Designing a minibinder against a Pontibacter DUF5329 protein

The target is a DUF5329 domain-containing protein from Pontibacter, possibly just one domain of it. Its site combines a hydrophobic N-terminal helix, a lysine- and histidine-rich helical face, and neighbouring strands and loops.

Target sequence: MFKKLILGLALATAFSVYAPTTLAQSGPQATASTTALSEDQKINKLIAYIRNLEGATFIRNGSEHSPAEAADHLQAKYKKHAKRVTTAEIFIEQLASKSSMSGEVYKIKMPNGSVTEAGKVLRAELQRLSQASAGN

Starting binder, a helical protein of 71 residues: SESPYQQLRKILGGDPEFDRFIDRLEYADNEEEDRALEKEFLEFLSKYPPETQEKIIKLMKKMLERYSKFN

Computed backbone of the complex, before any changes:
Amino acid sequence: MFKKLILGLALATAFSVYAPTTLAQSGPQATASTTALSEDQKINKLIAYIRNLEGATFIRNGSEHSPAEAADHLQAKYKKHAKRVTTAEIFIEQLASKSSMSGEVYKIKMPNGSVTEAGKVLRAELQRLSQASAGN
Amino acid sequence: SESPYQQLRKILGGDPEFDRFIDRLEYADNEEEDRALEKEFLEFLSKYPPETQEKIIKLMKKMLERYSKFN
Repeated sequence: MFKKLILGLALATAFSVYAPTTLAQSGPQATASTTALSEDQKINKLIAYIRNLEGATFIRNGSEHSPAEAADHLQAKYKKHAKRVTTAEIFIEQLASKSSMSGEVYKIKMPNGSVTEAGKVLRAELQRLSQASAGN
Repeated sequence: SESPYQQLRKILGGDPEFDRFIDRLEYADNEEEDRALEKEFLEFLSKYPPETQEKIIKLMKKMLERYSKFN
């Protein structure tokens, strides 16, 4: 409501899609890979990686969040945008690296106090996942 | 050039309350949360002169328009 009202202040009646759940379960075509991770599987592993970063603090729009909160948010973004987010690289670039509201970069403060861009952390984990999938 | 968010932060003097508001606005995913944020925004605006309120509203609209295109 607020997002709609600000966009159309005073006059506009944009039919906004605060739609309850029209899901688009696209039926992906499983070409039956046996050992390679699908892109959906990679994205889910990245979200789980975030959730399990014990002791880390996620910094978004100047506010601090727990790993669980950060993971829940990324999962919600992924579900909302699944049709256009077709690879783990696109997921990191378009959903997990910076705010779509402010344009500000997401950051992670590790338990040792170091602060790093979330996108860099996720790209490193994606590389690790790709190497592990290859059996090395 | 400066984003609408950066321009807002300059007008508002880097107020952490605004940063928290923007973060909550980005994550709001239901009507109840959205309505609560609307109330908070109107109260926040009431602290400023009318001409500053208009400028804040205009920049907020630009920011939300960009957000809508991503979502």

Every structure and binding outcome here is predicted, not measured. Initially, the binder's second helix meets the target's Arg60, Asn61, Lys77 and the loop around Met101, while its third and fourth helices cover target Phe2, Ile6 and Leu7. Each candidate mutates the running best, which begins as this design.

The sequence containing Asp19Glu, Glu26Leu and Glu38Leu is predicted to bind far more loosely. No reliable pose emerges. Asp19 only grazed the target and Glu38 lay against target Phe2, but Glu26 paired with target Lys77 and hydrogen-bonded to Asn61, Ser99, Ser100 and Tyr106. Leucine's side chain can do neither, which makes it a suspect, though it is not tested alone.

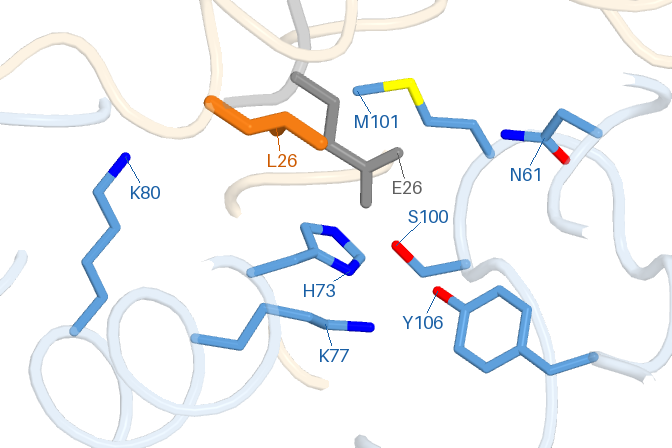
Glu26Leu near target Asn61, Lys77 and Tyr106, with the old side chain gray, the new one orange and target residues blue. Dashes in these pictures mark polar contacts in a single prediction; a bond that most other predictions lack is treated as absent in the text.

Against the target, the Leu25Ile, Tyr27Ile and Asp34Tyr form is predicted to perform better than the running best. The binder repositions. Residue 25, on the second helix, leaves target Phe2 and Lys3, keeps Met101 and bonds to Lys80 through its backbone. Residue 27 trades target Arg60 and His73 for Ala76, a small hydrophobic partner suited to isoleucine. On the third helix, residue 34 exchanges the target's N-terminal backbone for a hydrogen bond to Lys80. All three mutations carry forward and share the credit.

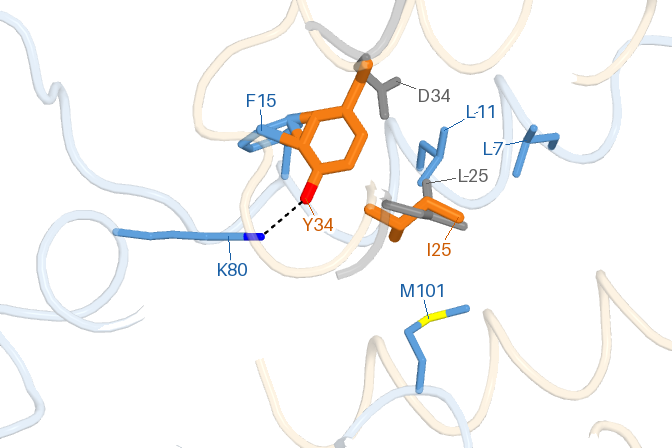
Asp34Tyr and Leu25Ile near target Lys80 and Met101, with the old binder laid onto the new pose.

Tyr34Phe leaves the binder about equally potent in the prediction. Without the hydroxyl, the hydrogen bond to target Lys80 fades to a glancing contact, so that bond seems dispensable when the ring remains. Tyrosine stays.

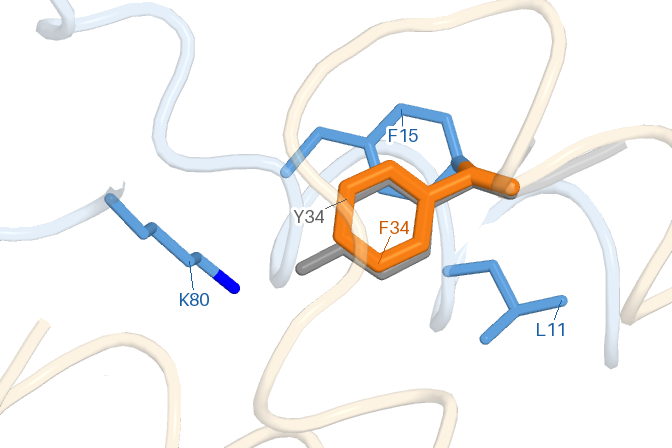
Tyr34Phe beside target Leu11, Phe15 and Lys80.

The Ile25Thr variant is computed to bind less strongly than the running best. Threonine still touches target Met101, but the backbone bond to Lys80 goes, as does binder Asp29's contact with that lysine. A smaller, polar side chain probably seats this end of the helix less well against methionine.

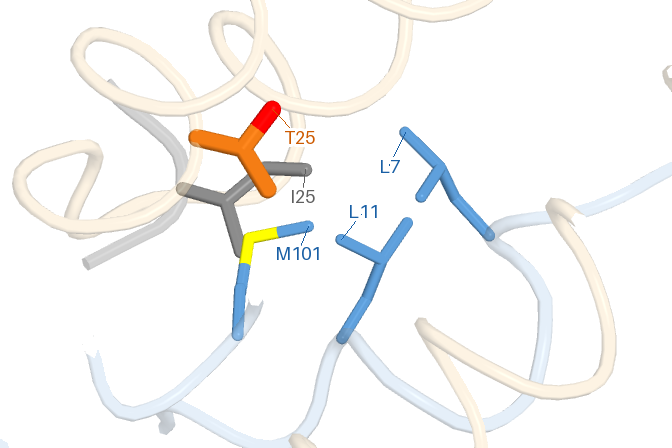
Ile25Thr with target Leu7, Leu11 and Met101.

Modelled in complex with the target, Asn71Gln is seemingly a stronger binder. This C-terminal residue gives up its hydrogen bond to target Arg84 and only brushes Ala12, Thr13, Lys80 and His81. The benefit may be indirect: binder Phe70 gains target His81, while binder Gln6 and Arg9 gain hydrogen bonds to target Glu104 and the Asn61 backbone, respectively. Gln71 joins the running best.

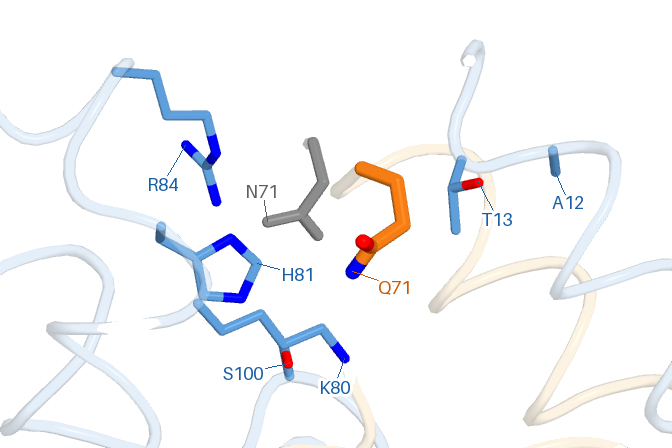
Asn71Gln near target Lys80, His81 and Arg84.

Glu26Ile, Leu42Trp and Phe70Thr together greatly impair predicted binding. The model finds no convincing arrangement. Isoleucine cannot reproduce Glu26's polar bonds to target Lys77, Ser99 and Tyr106. Tryptophan adds bulk where Leu42 met target Phe2 and Lys3, and threonine removes a ring that rested on His81, Arg84, Leu95 and Ser100. Any of these could contribute.

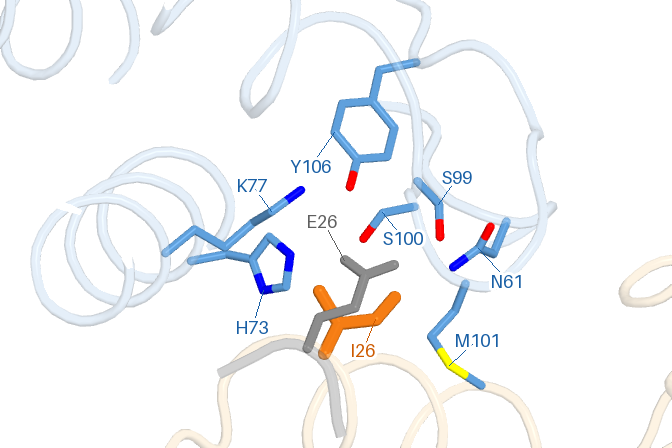
Glu26Ile near target Lys77, Ser99 and Tyr106, with the variant laid onto the earlier pose.

The sequence containing Ile57Lys, Tyr67Val and Phe70Trp is expected to bind much more loosely. All three lie on the fourth helix, and the pose moves. Tyr67 covered target Leu9, Ser100 and Met101 and bonded to Lys80, whereas valine retains only Met101. Trp70 finds no lasting contact, suggesting that a larger ring cannot simply replace phenylalanine. Residue 57 goes from grazing target Phe2 to resting on Met1.

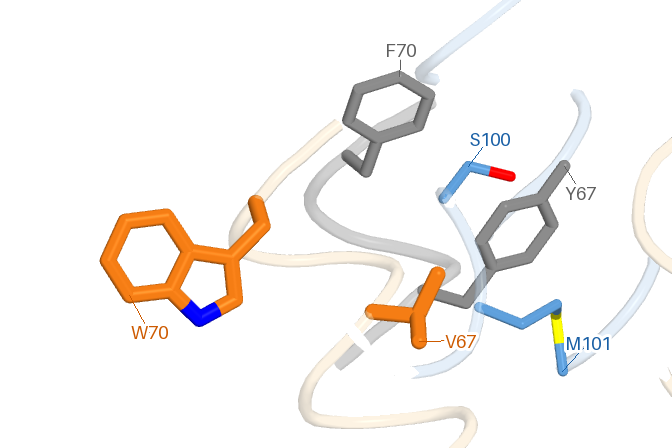
Tyr67Val and Phe70Trp near target Ser100 and Met101, with the old binder laid onto the new pose.

The Arg66Asn form performs on a par with the running best in the model. Arg66 sat near the like charge of target Lys98, and asparagine has no stable partner. Any relief from repulsion may be offset by losing binder Arg9's bond to target Asn61 and binder Leu64's contact with target Ile6. Arginine stays.

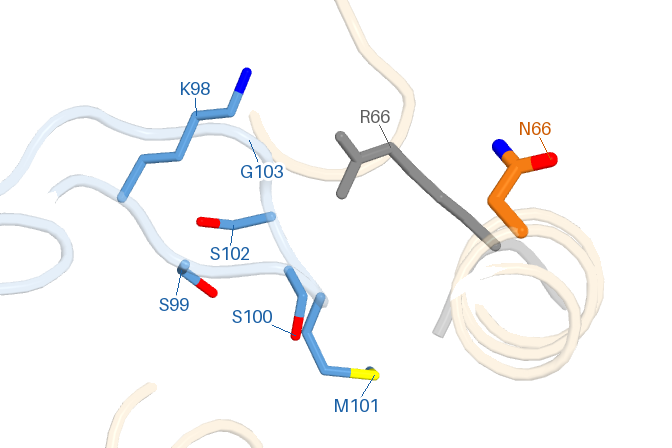
Arg66Asn beside target Lys98, Ser99 and Ser100.

Asp19Glu, Ile22Val and Arg35His are predicted to render the binder less potent. Asp19 now rests on target Asn61 and bonds to Ser63, but the longer glutamate hardly reaches either, perhaps because it fits this strand edge poorly. Val22 keeps target Met101 with less hydrophobic surface, and His35 loses arginine's contact with target Leu7. Their separate effects are unresolved.

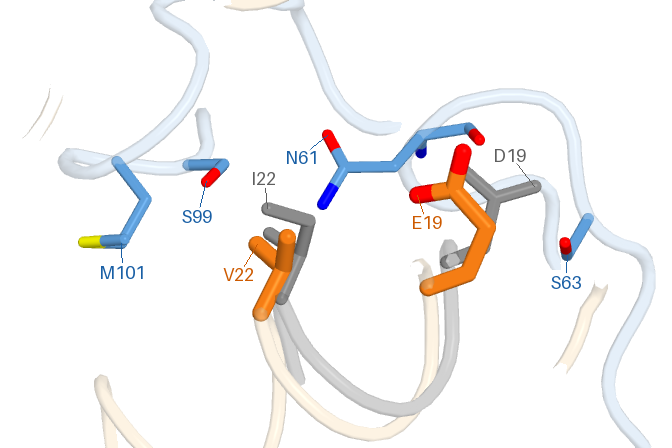
Ile22Val and Asp19Glu with target Asn61, Ser63 and Met101.

The variant with Ile27Val, Tyr34Ala and Phe70Val is computed to bind less strongly, and its pose changes. Val27 keeps target Ala76. Ala34 loses tyrosine's contacts with target Ile6, Leu9, Ala10 and Lys80, while Val70 merely skims Arg84 and Ser100. Removing two aromatic surfaces is a plausible cause.

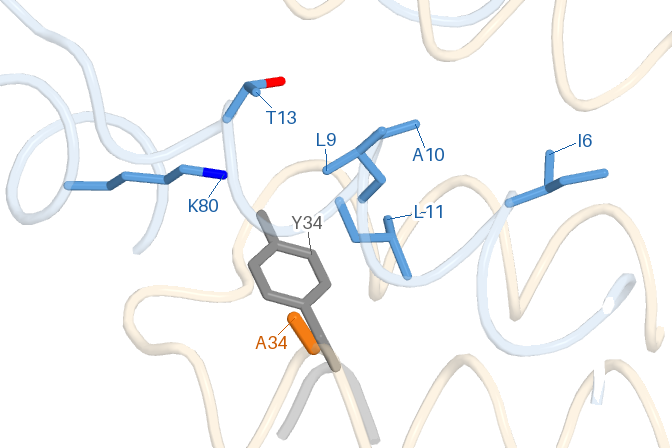
Tyr34Ala facing target Ile6, Leu9, Ala10 and Lys80.

Modelled with the target, the Arg9Asn, Asp29Thr and Leu45Ile variant appears to be a stronger binder. The contacts do not explain why. Asn9 drops the bond to target Asn61, Thr29 rests on target Lys80 as aspartate did, and residue 45 remains without a partner. Binder Asp19 packs closer to target Ser63, but binder Glu26 loses its bonds to target Lys77 and Tyr106. This becomes the running best.

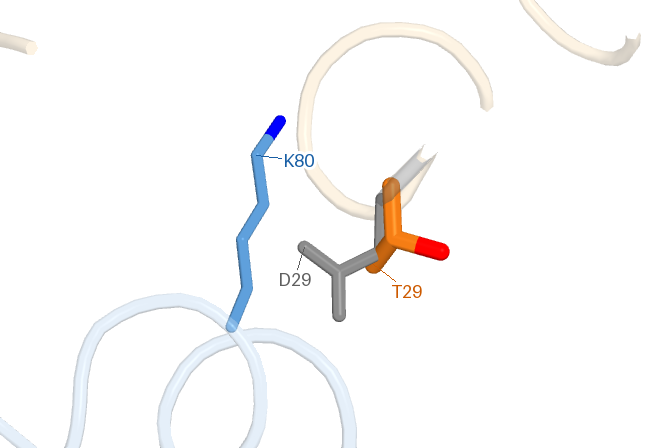
Asp29Thr beside target Lys80.

Leu37Met, Tyr67Arg and Ser68Asn sharply weaken predicted binding. In a shifted pose, Arg67 still covers target Ser100 and Met101, but places a positive charge beside Lys80, where tyrosine made a hydrogen bond. That repulsion may be costly. Residue 68 slips off target Leu9, and residue 37 has no regular contact either way.

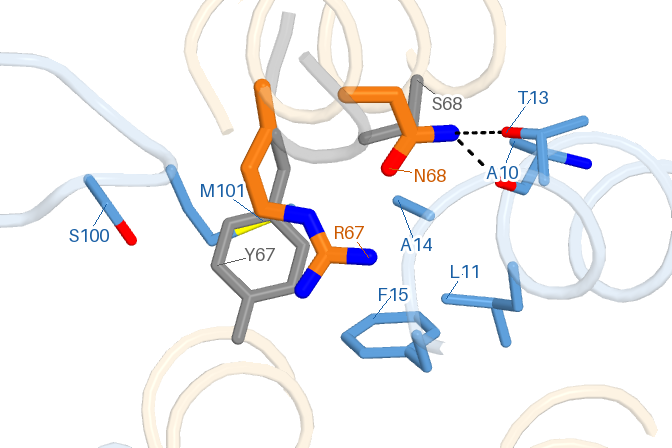
Tyr67Arg and Ser68Asn near target Leu11, Thr13, Ser100 and Met101.

The sequence containing Glu26Asp, Tyr34Asp and Lys61Glu is predicted to bind far more loosely. Glu26 bonded to target His73, Ser99 and the backbone of Ser100 and Met101. Aspartate, one carbon shorter, loses these and pairs with Lys77. Asp34 abandons target Lys80 and puts a charge against hydrophobic Ile6 and Leu9. Binder residue 61 goes from packing against target Phe2 to bonding with its backbone.

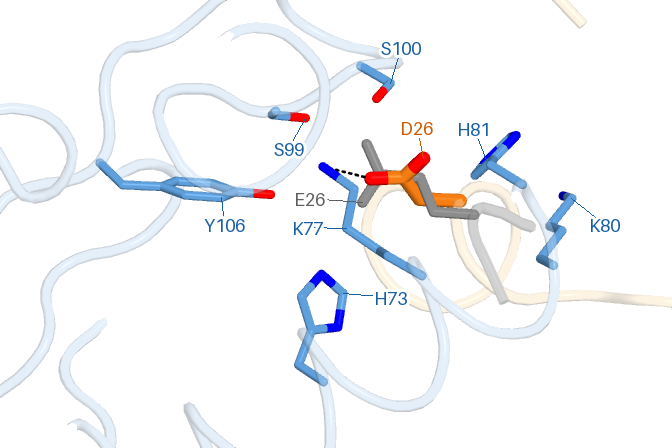
Glu26Asp among target His73, Lys77, Ser99 and Ser100.

The Glu2Leu, Glu26Asp and Tyr34Asp form performs far worse than the running best in the model. Binder residue 2 has no lasting contact before or after. Asp26 again swaps the target's serine loop for Lys77, and Asp34 loses Lys80 without finding another partner. The repeated result implicates the two aspartates, though it cannot separate them.

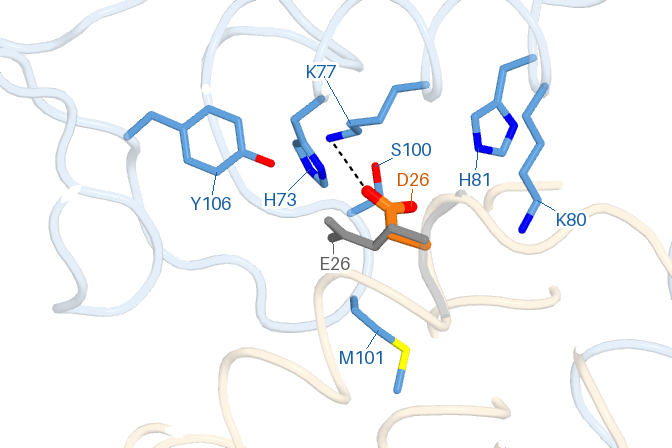
Glu26Asp with target His73, Lys77, Ser100 and Met101.

Ile27Thr, Glu38Thr and Phe41Tyr lower the binder's predicted potency. The pose moves, with Thr27 offering a more polar surface to target Ala76 and Thr38 leaving target Ile6 and Leu7 for Leu11. Residue 41 stays clear of the target. Binder Leu64 also loses target Ile6, so a poorer hold on the N-terminal helix may contribute.

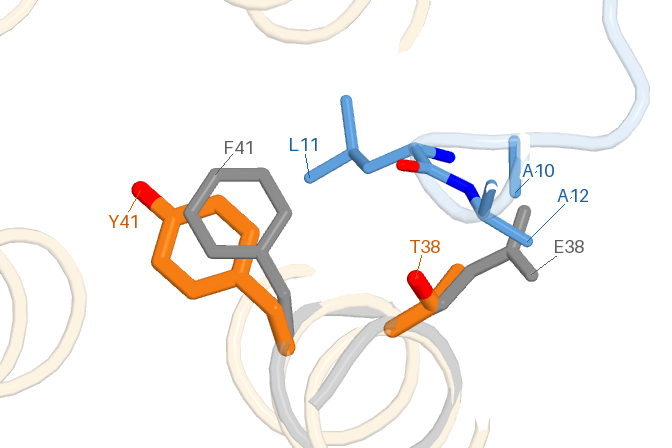
Glu38Thr and Phe41Tyr near target Ala10, Leu11 and Ala12, with the old binder laid onto the new pose.

The variant with Leu37Lys, Glu38Thr and Tyr67Trp is computed to bind much less strongly. Trp67 keeps target Ser100 and Met101, but its hydrogen bond moves from Lys80 to Ser100. Thr38 again leaves target Ile6 and Leu7, and residue 37 still has no partner. The binder shifts, with its Met63 losing target Ser102 and its Leu64 losing target Ile6, perhaps because the bulkier ring displaces the fourth helix.

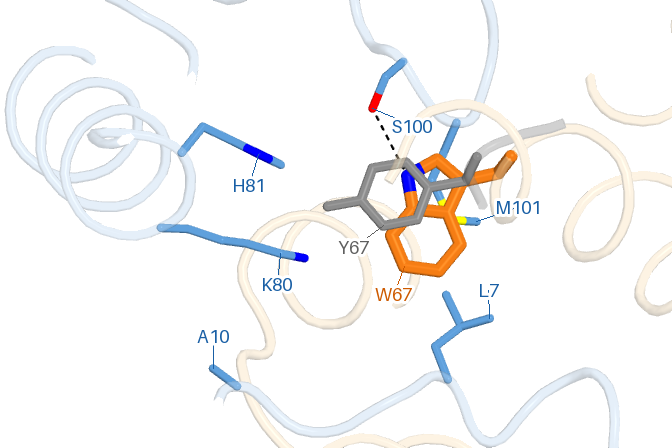
Tyr67Trp near target Lys80, Ser100 and Met101.

The best design overall carries Arg9Asn, Leu25Ile, Tyr27Ile, Asp29Thr, Asp34Tyr, Leu45Ile and Asn71Gln. It is predicted to bind far better than the start, with a confidently modelled interface.

Final sequence: SESPYQQLNKILGGDPEFDRFIDRIEIATNEEEYRALEKEFLEFISKYPPETQEKIIKLMKKMLERYSKFQ

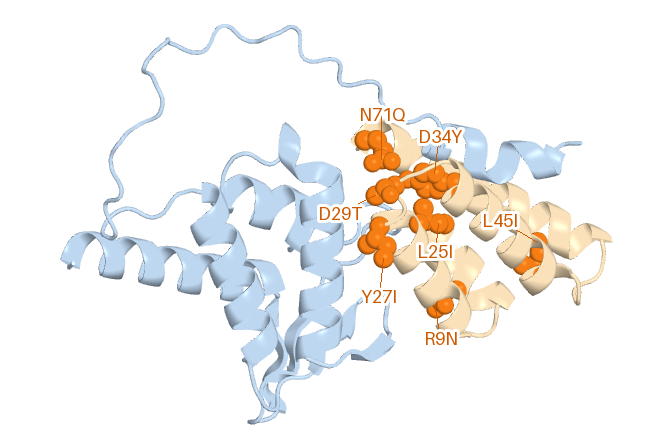
The final complex, with the target pale blue, the binder pale orange and side chains that differ from the start as orange spheres.

The predictions favor a binder that surrounds target Met101 with hydrophobic side chains, here Ile22, Ile25, Met63, Leu64 and Tyr67, and holds target Lys80 with backbone hydrogen bonds from residues 25, 26 and 28. Binder position 26 appears to need glutamate's reach and polarity to engage the target's Ser99 to Met101 loop. Aromatic residues are favored at three binder positions: tyrosine or phenylalanine at 34, tyrosine at 67, and phenylalanine at 70, against target His81, Arg84 and Leu95. Around the edges, binder Asp19 suits target Ser63, Ile27 suits Ala76, Glu38 covers Ile6 and Leu7, and glutamine is preferred to asparagine at the binder's C-terminus.

The predictions disfavor threonine at binder position 25, a shorter or nonpolar residue at 26, alanine or aspartate at 34, a positive charge at 67, and larger or smaller replacements at 67 and 70. Only the first of these is tested alone, so the rest remain inferences from mutations made together.